# A helical minibinder against a Pseudomonas DUF1493 family protein

Target, the DUF1493 family protein: MILASSLPDTELMKQLIELLDDEIGLPEHKSVGLHTAINLDLGCDGKDASELMEALEERFILDLVDFDPYRYFEPEGFDVFAKRRTKVRSRKVALTIGMLYQAIRQKHWNTAELERLVEKRV

Starting binder: SELLEALEKLEKALKALLKELDPDSEKGRRIKKVIERLLVRIEVRKEYIESGKLSEKIIAKIERFIDYLEKYIEMVIKYLEKERAKQ

In silico complex, binder last:
């Protein structure tokens, strides 16, 4: 695993990276940094995404009330079967490590705030 | 089993806390949403335990979830104690 030097050198970031590696696996041959999108770059989706968000909530006591999984991930199979009318999906927004880190620091998810903050680094 | 008994105790505690939340409070409504989601997750874990298909990895995940529930319940209790102190 190659970690970009721009990653904060904090215990919280170390814990987040370890959790991501444990839950979804991180690439051996690509740099991983704040801009890395776990959904678009690393392919986290579906049930794996649901389990990751549960692990984040549990490890960091993270408030996810305002988290919209359909913005970033394909829905769980149950939701797809129940609705059936959502066969075509809009493009998913990038869910970056930087967004996760900031959400953990502030202990809650706020979609507009997090997406705005990380986008400044593009 | 010990896991099932723990989940049932925590489920009862969460349901009791729901009754004490102020429905007119923004914080109370947010806590209610979290508790309701946690109750659904408890039921999923209880069904998994009852199926008997528990690996060591799955057991560890359920234990982590139980630890989280205990911490979250304690946080809600402290919140409610602070709210009563204001009255």
């Amino acid at each position: 695993m190659i970690l970009a030097s721009s990653l904060p050198d904090t215990e919280l970031m170390k814990q987040l990276i370890e959790l991501l590696d444990d839950e979804i696996g991180l690439p051996e041959h690509k740099s991983v940094g704040l801009h890395t999108a776990i959904n678009l770059d690393l392919g986290c989706d579906g049930k794996d995404a649901s389990e990751l968000m549960e692990a984040l909530e549990e490890r960091f006591i993270l408030d996810l009330v305002d988290f919209d999984p359909y913005r970033y991930f394909e829905p769980e199979g149950f939701d797809v079967f129940a609705k059936r009318r959502t066969k075509v999906r809009s493009r998913k927004v990038a869910l970056t490590i930087g967004m996760l880190y900031q959400a953990i620091r502030q202990k809650h998810w706020n979609t507009a705030e997090l997406e705005r903050l990380v986008e400044k680094r593009v | 089993s010990e896991l099932l008994e723990a989940l049932e105790k925590l489920e009862k505690a969460l349901k009791a806390l729901l009754k004490e939340l102020d429905p007119d409070s923004e914080k109370g409504r947010r806590i209610k949403k979290v508790i309701e989601r946690l109750l659904v997750r408890i039921e999923v874990r209880k069904e998994y335990i009852e199926s008997g298909k528990l690996s060591e990895k799955i057991i560890a995940k359920i234990e982590r979830f139980i630890d989280y529930l205990e911490k979250y319940i304690e946080m809600v209790i402290k919140y409610l104690e602070k709210e009563r102190a204001k009255q």

The site on the target was largely acidic. Its helices supplied Glu23, Glu51, Glu54, Glu57 and Glu58, while a loop supplied Asp63 and Asp66 alongside the nonpolar Ile61, Leu64 and Val65. The binder faced it with helices 2 and 3.

All structures and binding effects here were computed, not measured. Each trial mutated the incumbent, the best binder so far, and was compared with it.

## Helix 2 and the glutamate cluster

Trial 1 changed arginine 37 to glutamate and arginine 41 to glutamine, and was predicted to impair binding. Arg37 had formed a salt bridge with the target's Glu57, and Arg41 with Glu54, Glu57 and Glu58. The variant could not be placed reliably, plausibly because it offered less positive charge, and an added acid, to an acidic surface.

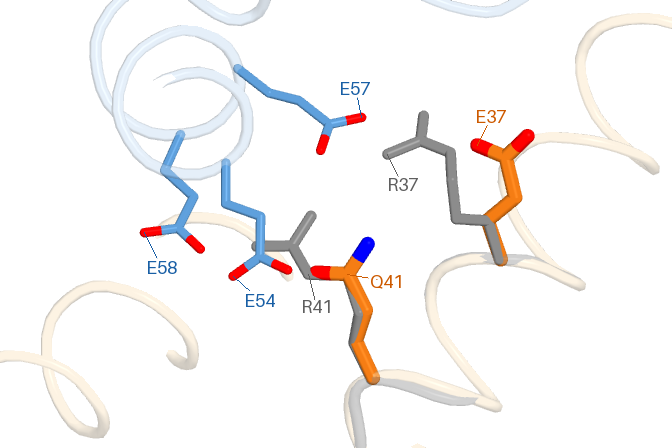
Arginine 37 to glutamate and arginine 41 to glutamine by Glu54, Glu57 and Glu58, with old side chains gray, new ones orange and target residues blue. Only one of the repeated predictions is pictured each time, with dashes for its possible hydrogen bonds; the text follows the consensus of the predictions, so the two can differ.

Trial 2 made arginine 41 to glutamine alone and ranked lower. Again no dependable pose emerged. Glutamine can hydrogen-bond but is neutral, so it could not have replaced those salt bridges.

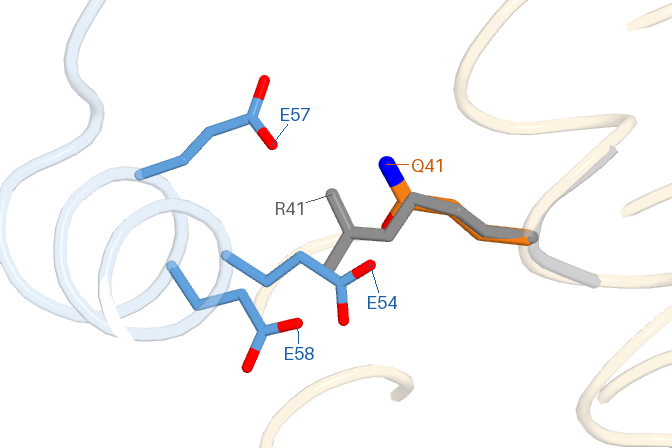
Arginine 41 to glutamine near the target's Glu54, Glu57 and Glu58.

Trial 3 paired arginine 30 to aspartate with arginine 41 to histidine, and the calculation disfavored it. The binding mode was uncertain. Aspartate might have repelled Arg30's former partners, the target's Asp63 and Asp66, while histidine is short and mostly uncharged.

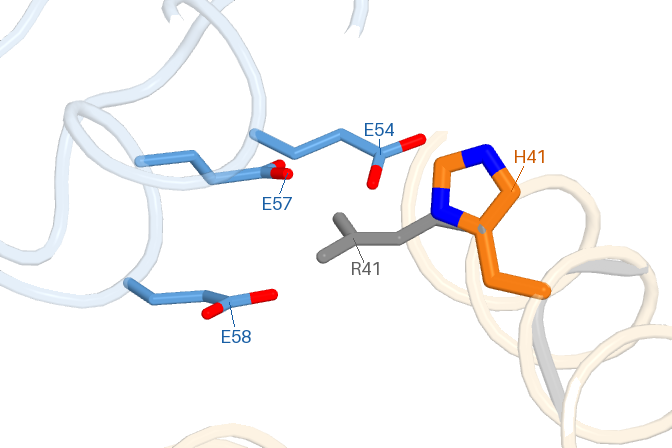
Arginine 41 to histidine near the target's Glu54, Glu57 and Glu58.

## Helix 3 beside the target's Ile61

In trial 4, tyrosine 68 to asparagine with methionine 75 to leucine, predicted affinity decreased. Tyr68 had lain against the target's Glu57, Glu58 and Ile61, and Met75 against Ile61. Losing the ring may have mattered, but the pose was unresolved and the mutations were not separated.

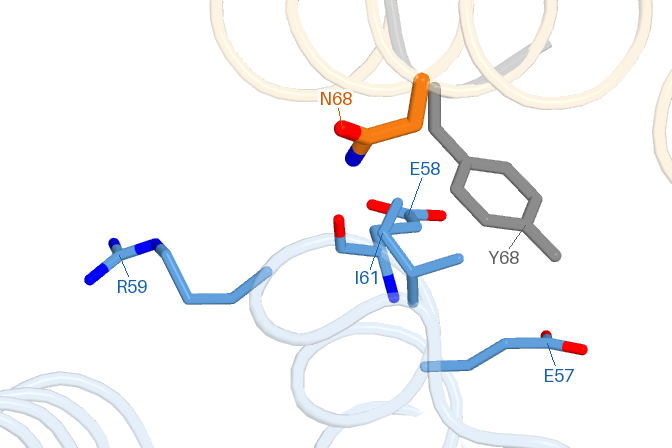
Tyrosine 68 to asparagine near the target's Glu57, Glu58, Arg59 and Ile61.

Trial 5, tyrosine 68 to phenylalanine, was predicted to improve binding and became the incumbent. The ring kept the same neighbors, and the binder's Arg41 gained contact with the target's Val80. The hydroxyl seemed dispensable, perhaps because it was costly to bury.

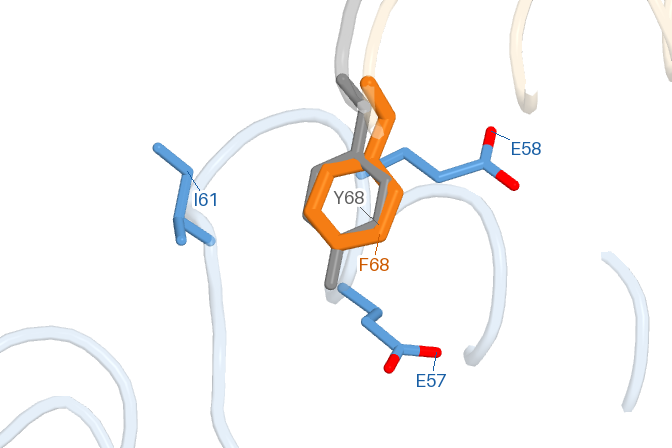
Tyrosine 68 to phenylalanine beside the target's Glu57, Glu58 and Ile61.

## Along the face of helix 2

Trial 6, arginine 37 to isoleucine, ranked far lower. Arg37 had paired with the target's Glu57 while resting against Leu64 and Val65; the variant had no trustworthy pose. Isoleucine offered nonpolar surface but presumably lacked the necessary reach and charge.

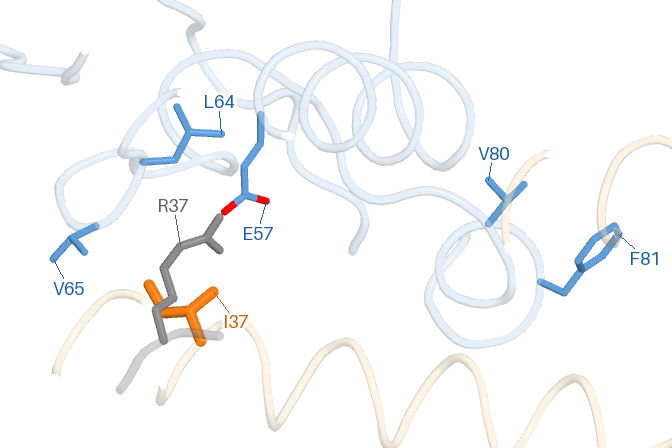
Arginine 37 to isoleucine near the target's Glu57, Leu64, Val65, Val80 and Phe81.

Valine 34 to methionine with arginine 41 to asparagine, trial 7, was expected to give a much weaker binder. Val34 had touched the target's Asp63, and Arg41 the glutamates and Val80. The new arrangement was uncertain. Neutralizing position 41 again was a likely cause, though methionine may have contributed.

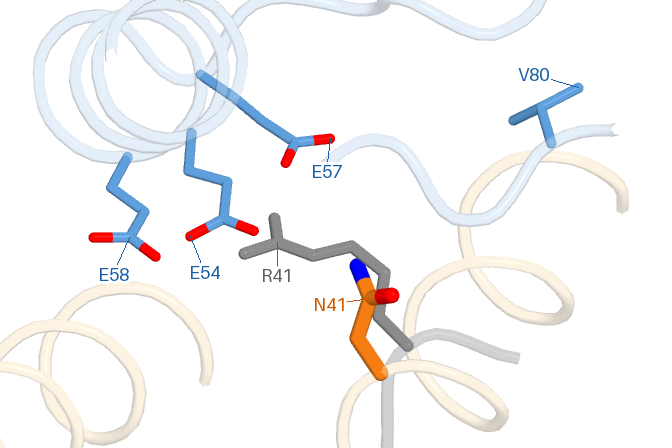
Arginine 41 to asparagine near the target's Glu54, Glu57, Glu58 and Val80.

Trial 8 combined valine 40 to phenylalanine with alanine 60 to lysine, and predicted affinity increased. Val40 had touched the target's Val80, and the larger ring reached Ala82 too. Position 60, on helix 3, made no lasting contact before or after, while the binder's Arg64 picked up the target's Ala55. Extra packing or extra positive charge could have helped, and both mutations were carried forward.

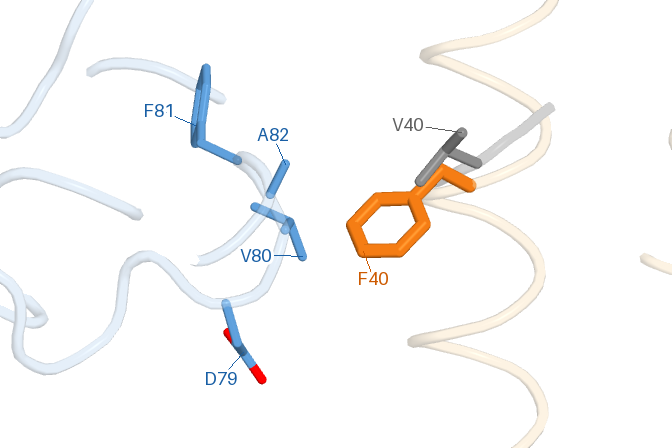
Valine 40 to phenylalanine beside the target's Asp79, Val80, Phe81 and Ala82.

The calculation disfavored trial 9, valine 34 to isoleucine with arginine 45 to methionine. Isoleucine preserved valine's contact with the target's Val65, but methionine gave up the salt bridge to Glu54. The binder's Arg64 also let go of Ala55 and Glu58. Lost charge pairing seemed the likelier explanation, though neither mutation was tested alone.

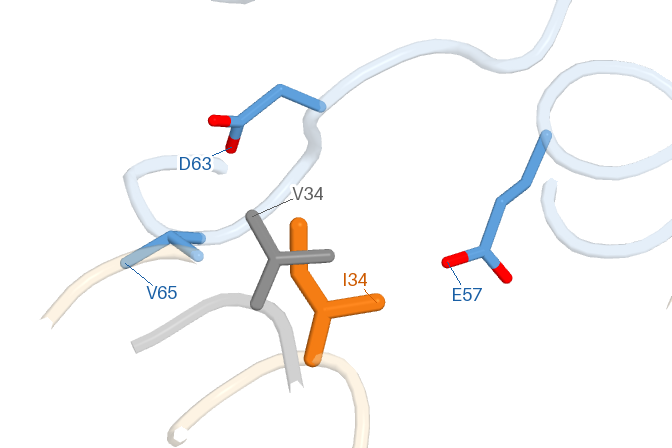
Valine 34 to isoleucine near the target's Glu57, Asp63 and Val65.

## The central contacts

Trial 10, arginine 37 to leucine with arginine 64 to tyrosine, was predicted to impair binding severely. Leu37 lost hold of the target's Glu57. Tyr64 traded salt bridges with Glu23 and Glu58 for packing and a hydrogen bond with the target's Arg59. The binder shifted, loosening its Arg30 and Lys33 from the target's loop, and new salt bridges from its Arg45 and Lys61 apparently did not compensate.

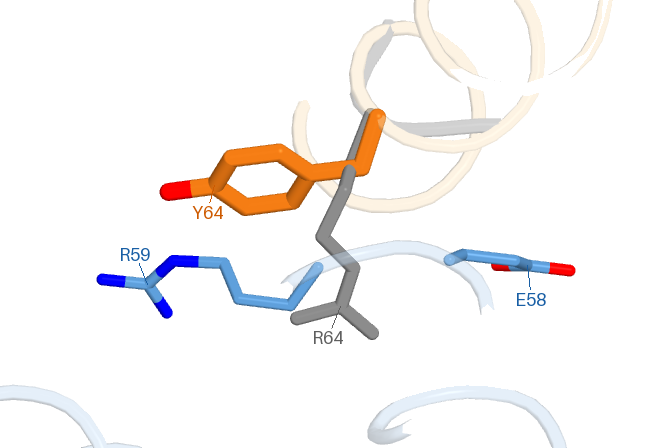
Arginine 64 to tyrosine beside the target's Glu58 and Arg59.

With phenylalanine 68 to leucine, trial 11 ranked much lower. Leucine still touched the target's Glu57, Glu58 and Ile61. Elsewhere on the binder, Lys71 replaced Tyr72 against Ile61, and Arg64 left Ala55. These modest changes hardly explained so large a drop; a flat ring may simply have fitted better.

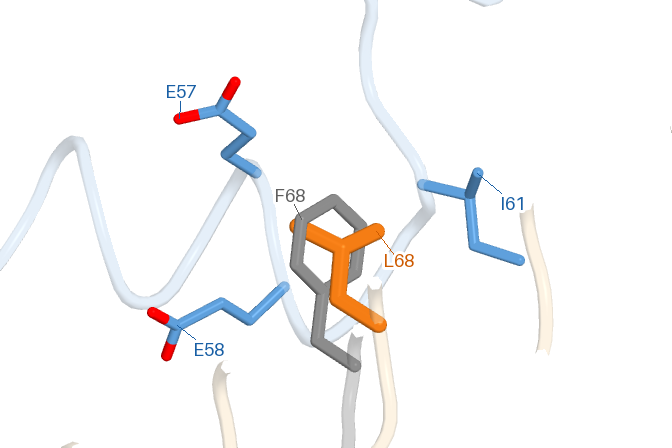
Phenylalanine 68 to leucine beside the target's Glu57, Glu58 and Ile61.

Trial 12 introduced valine 34 to lysine and phenylalanine 68 to lysine, and predicted affinity decreased sharply. No credible pose was found. Both positions had rested on nonpolar target residues, Val65 and Ile61 respectively, suggesting that positive charge could not substitute for packing even at this acidic site.

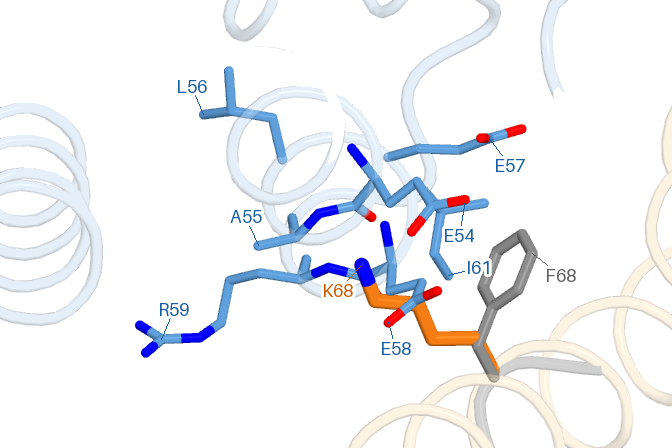
Phenylalanine 68 to lysine near the target's Glu54 through Arg59 and Ile61.

Trial 13, phenylalanine 65 to asparagine, was strongly disfavored by the calculation. The binder's ring had lain against the target's Glu58, and asparagine hydrogen-bonded to that residue instead. A bond that competes with water was probably poor compensation for a broad packing surface.

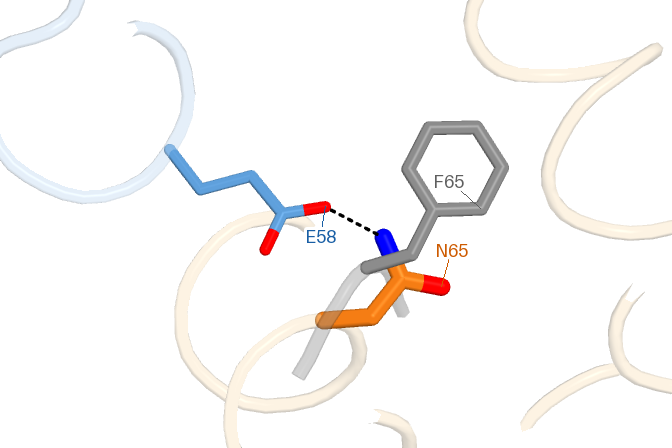
Phenylalanine 65 to asparagine beside the target's Glu58.

## The target loop around Val65

A far weaker binder was expected from trial 14, valine 34 to tyrosine. Valine had touched the target's Val65; tyrosine also reached Leu64 and hydrogen-bonded to Glu57. However, the binder moved, its Arg37 lost Glu57, and its Arg30 and Lys33 lost Val65. The bulky ring appeared to gain contacts at its neighbors' expense.

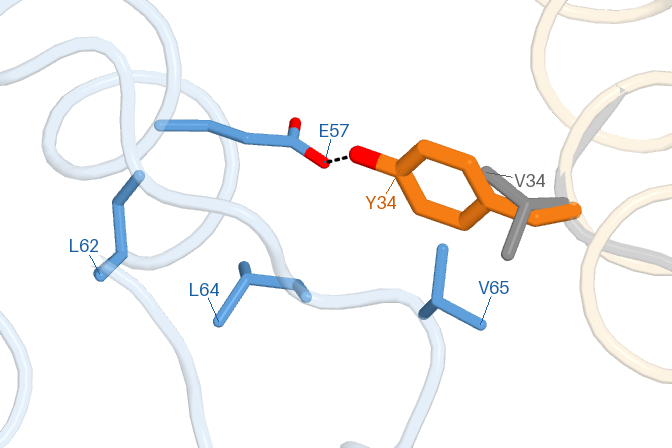
Valine 34 to tyrosine near the target's Glu57, Leu62, Leu64 and Val65.

Trial 15, arginine 30 to glycine, ranked far below the incumbent. Arg30 had bridged the target's Asp63 and Asp66 and leaned on Val65, whereas the variant's placement was unreliable. Glycine removed the side chain responsible and may also have destabilized helix 2.

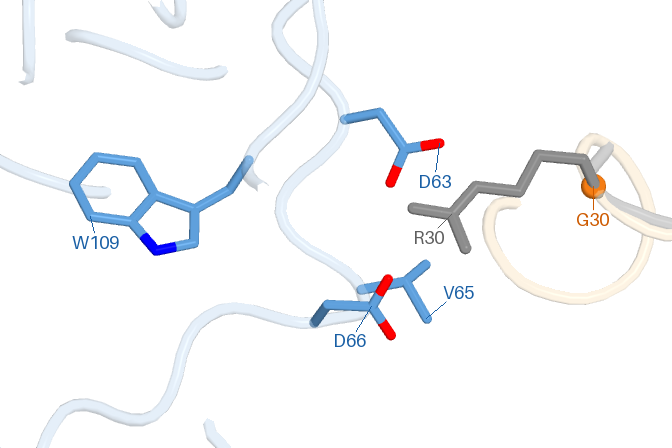
Arginine 30 to glycine near the target's Asp63, Val65, Asp66 and Trp109.

## The edge near Glu51 and Glu54

Trial 16, arginine 45 to lysine with lysine 61 to arginine, was favored by the calculation, and both were kept. Lys45 preserved the salt bridge with the target's Glu54. Arg61 still packed against Glu51, but moved its salt bridge from that residue to Glu23 and hydrogen-bonded to the Glu51 backbone. Arginine's branched tip plausibly allowed this, although its contribution was not isolated.

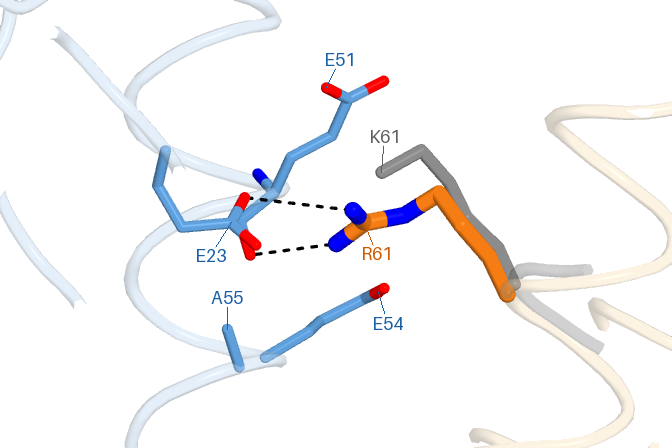
Lysine 61 to arginine near the target's Glu23, Glu51, Glu54 and Ala55.

## The interface as a whole

The best design came from trial 16. It carried Phe40, Lys45, Lys60, Arg61 and Phe68, ranked far above the start and had a confidently predicted interface, although Phe40 no longer appeared among its contacts.

Final binder: SELLEALEKLEKALKALLKELDPDSEKGRRIKKVIERLLFRIEVKKEYIESGKLSEKIIKRIERFIDFLEKYIEMVIKYLEKERAKQ

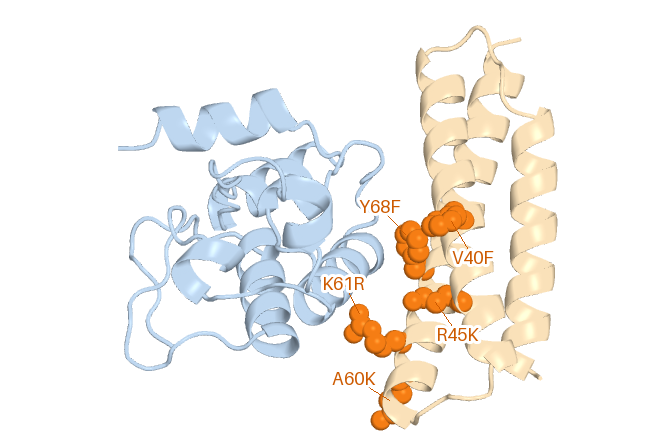
The final complex, with the target pale blue, the binder pale orange and side chains differing from the start as orange spheres.

Overall, the predictions favored long, positive side chains facing the target's acids: Arg30 at Asp63 and Asp66, Arg37 at Glu57, and Arg41 at Glu54, Glu57 and Glu58. Paired mutations suggested, less directly, the same preference at binder positions 45, 61 and 64.

Among these charges, the calculation preferred phenylalanine at binder positions 65 and 68, over the target's Glu58 and Ile61, and a compact valine at 34 against its Val65. The predictions argued against neutralizing or reversing the positive charges, replacing those rings with polar or aliphatic side chains, and crowding position 34.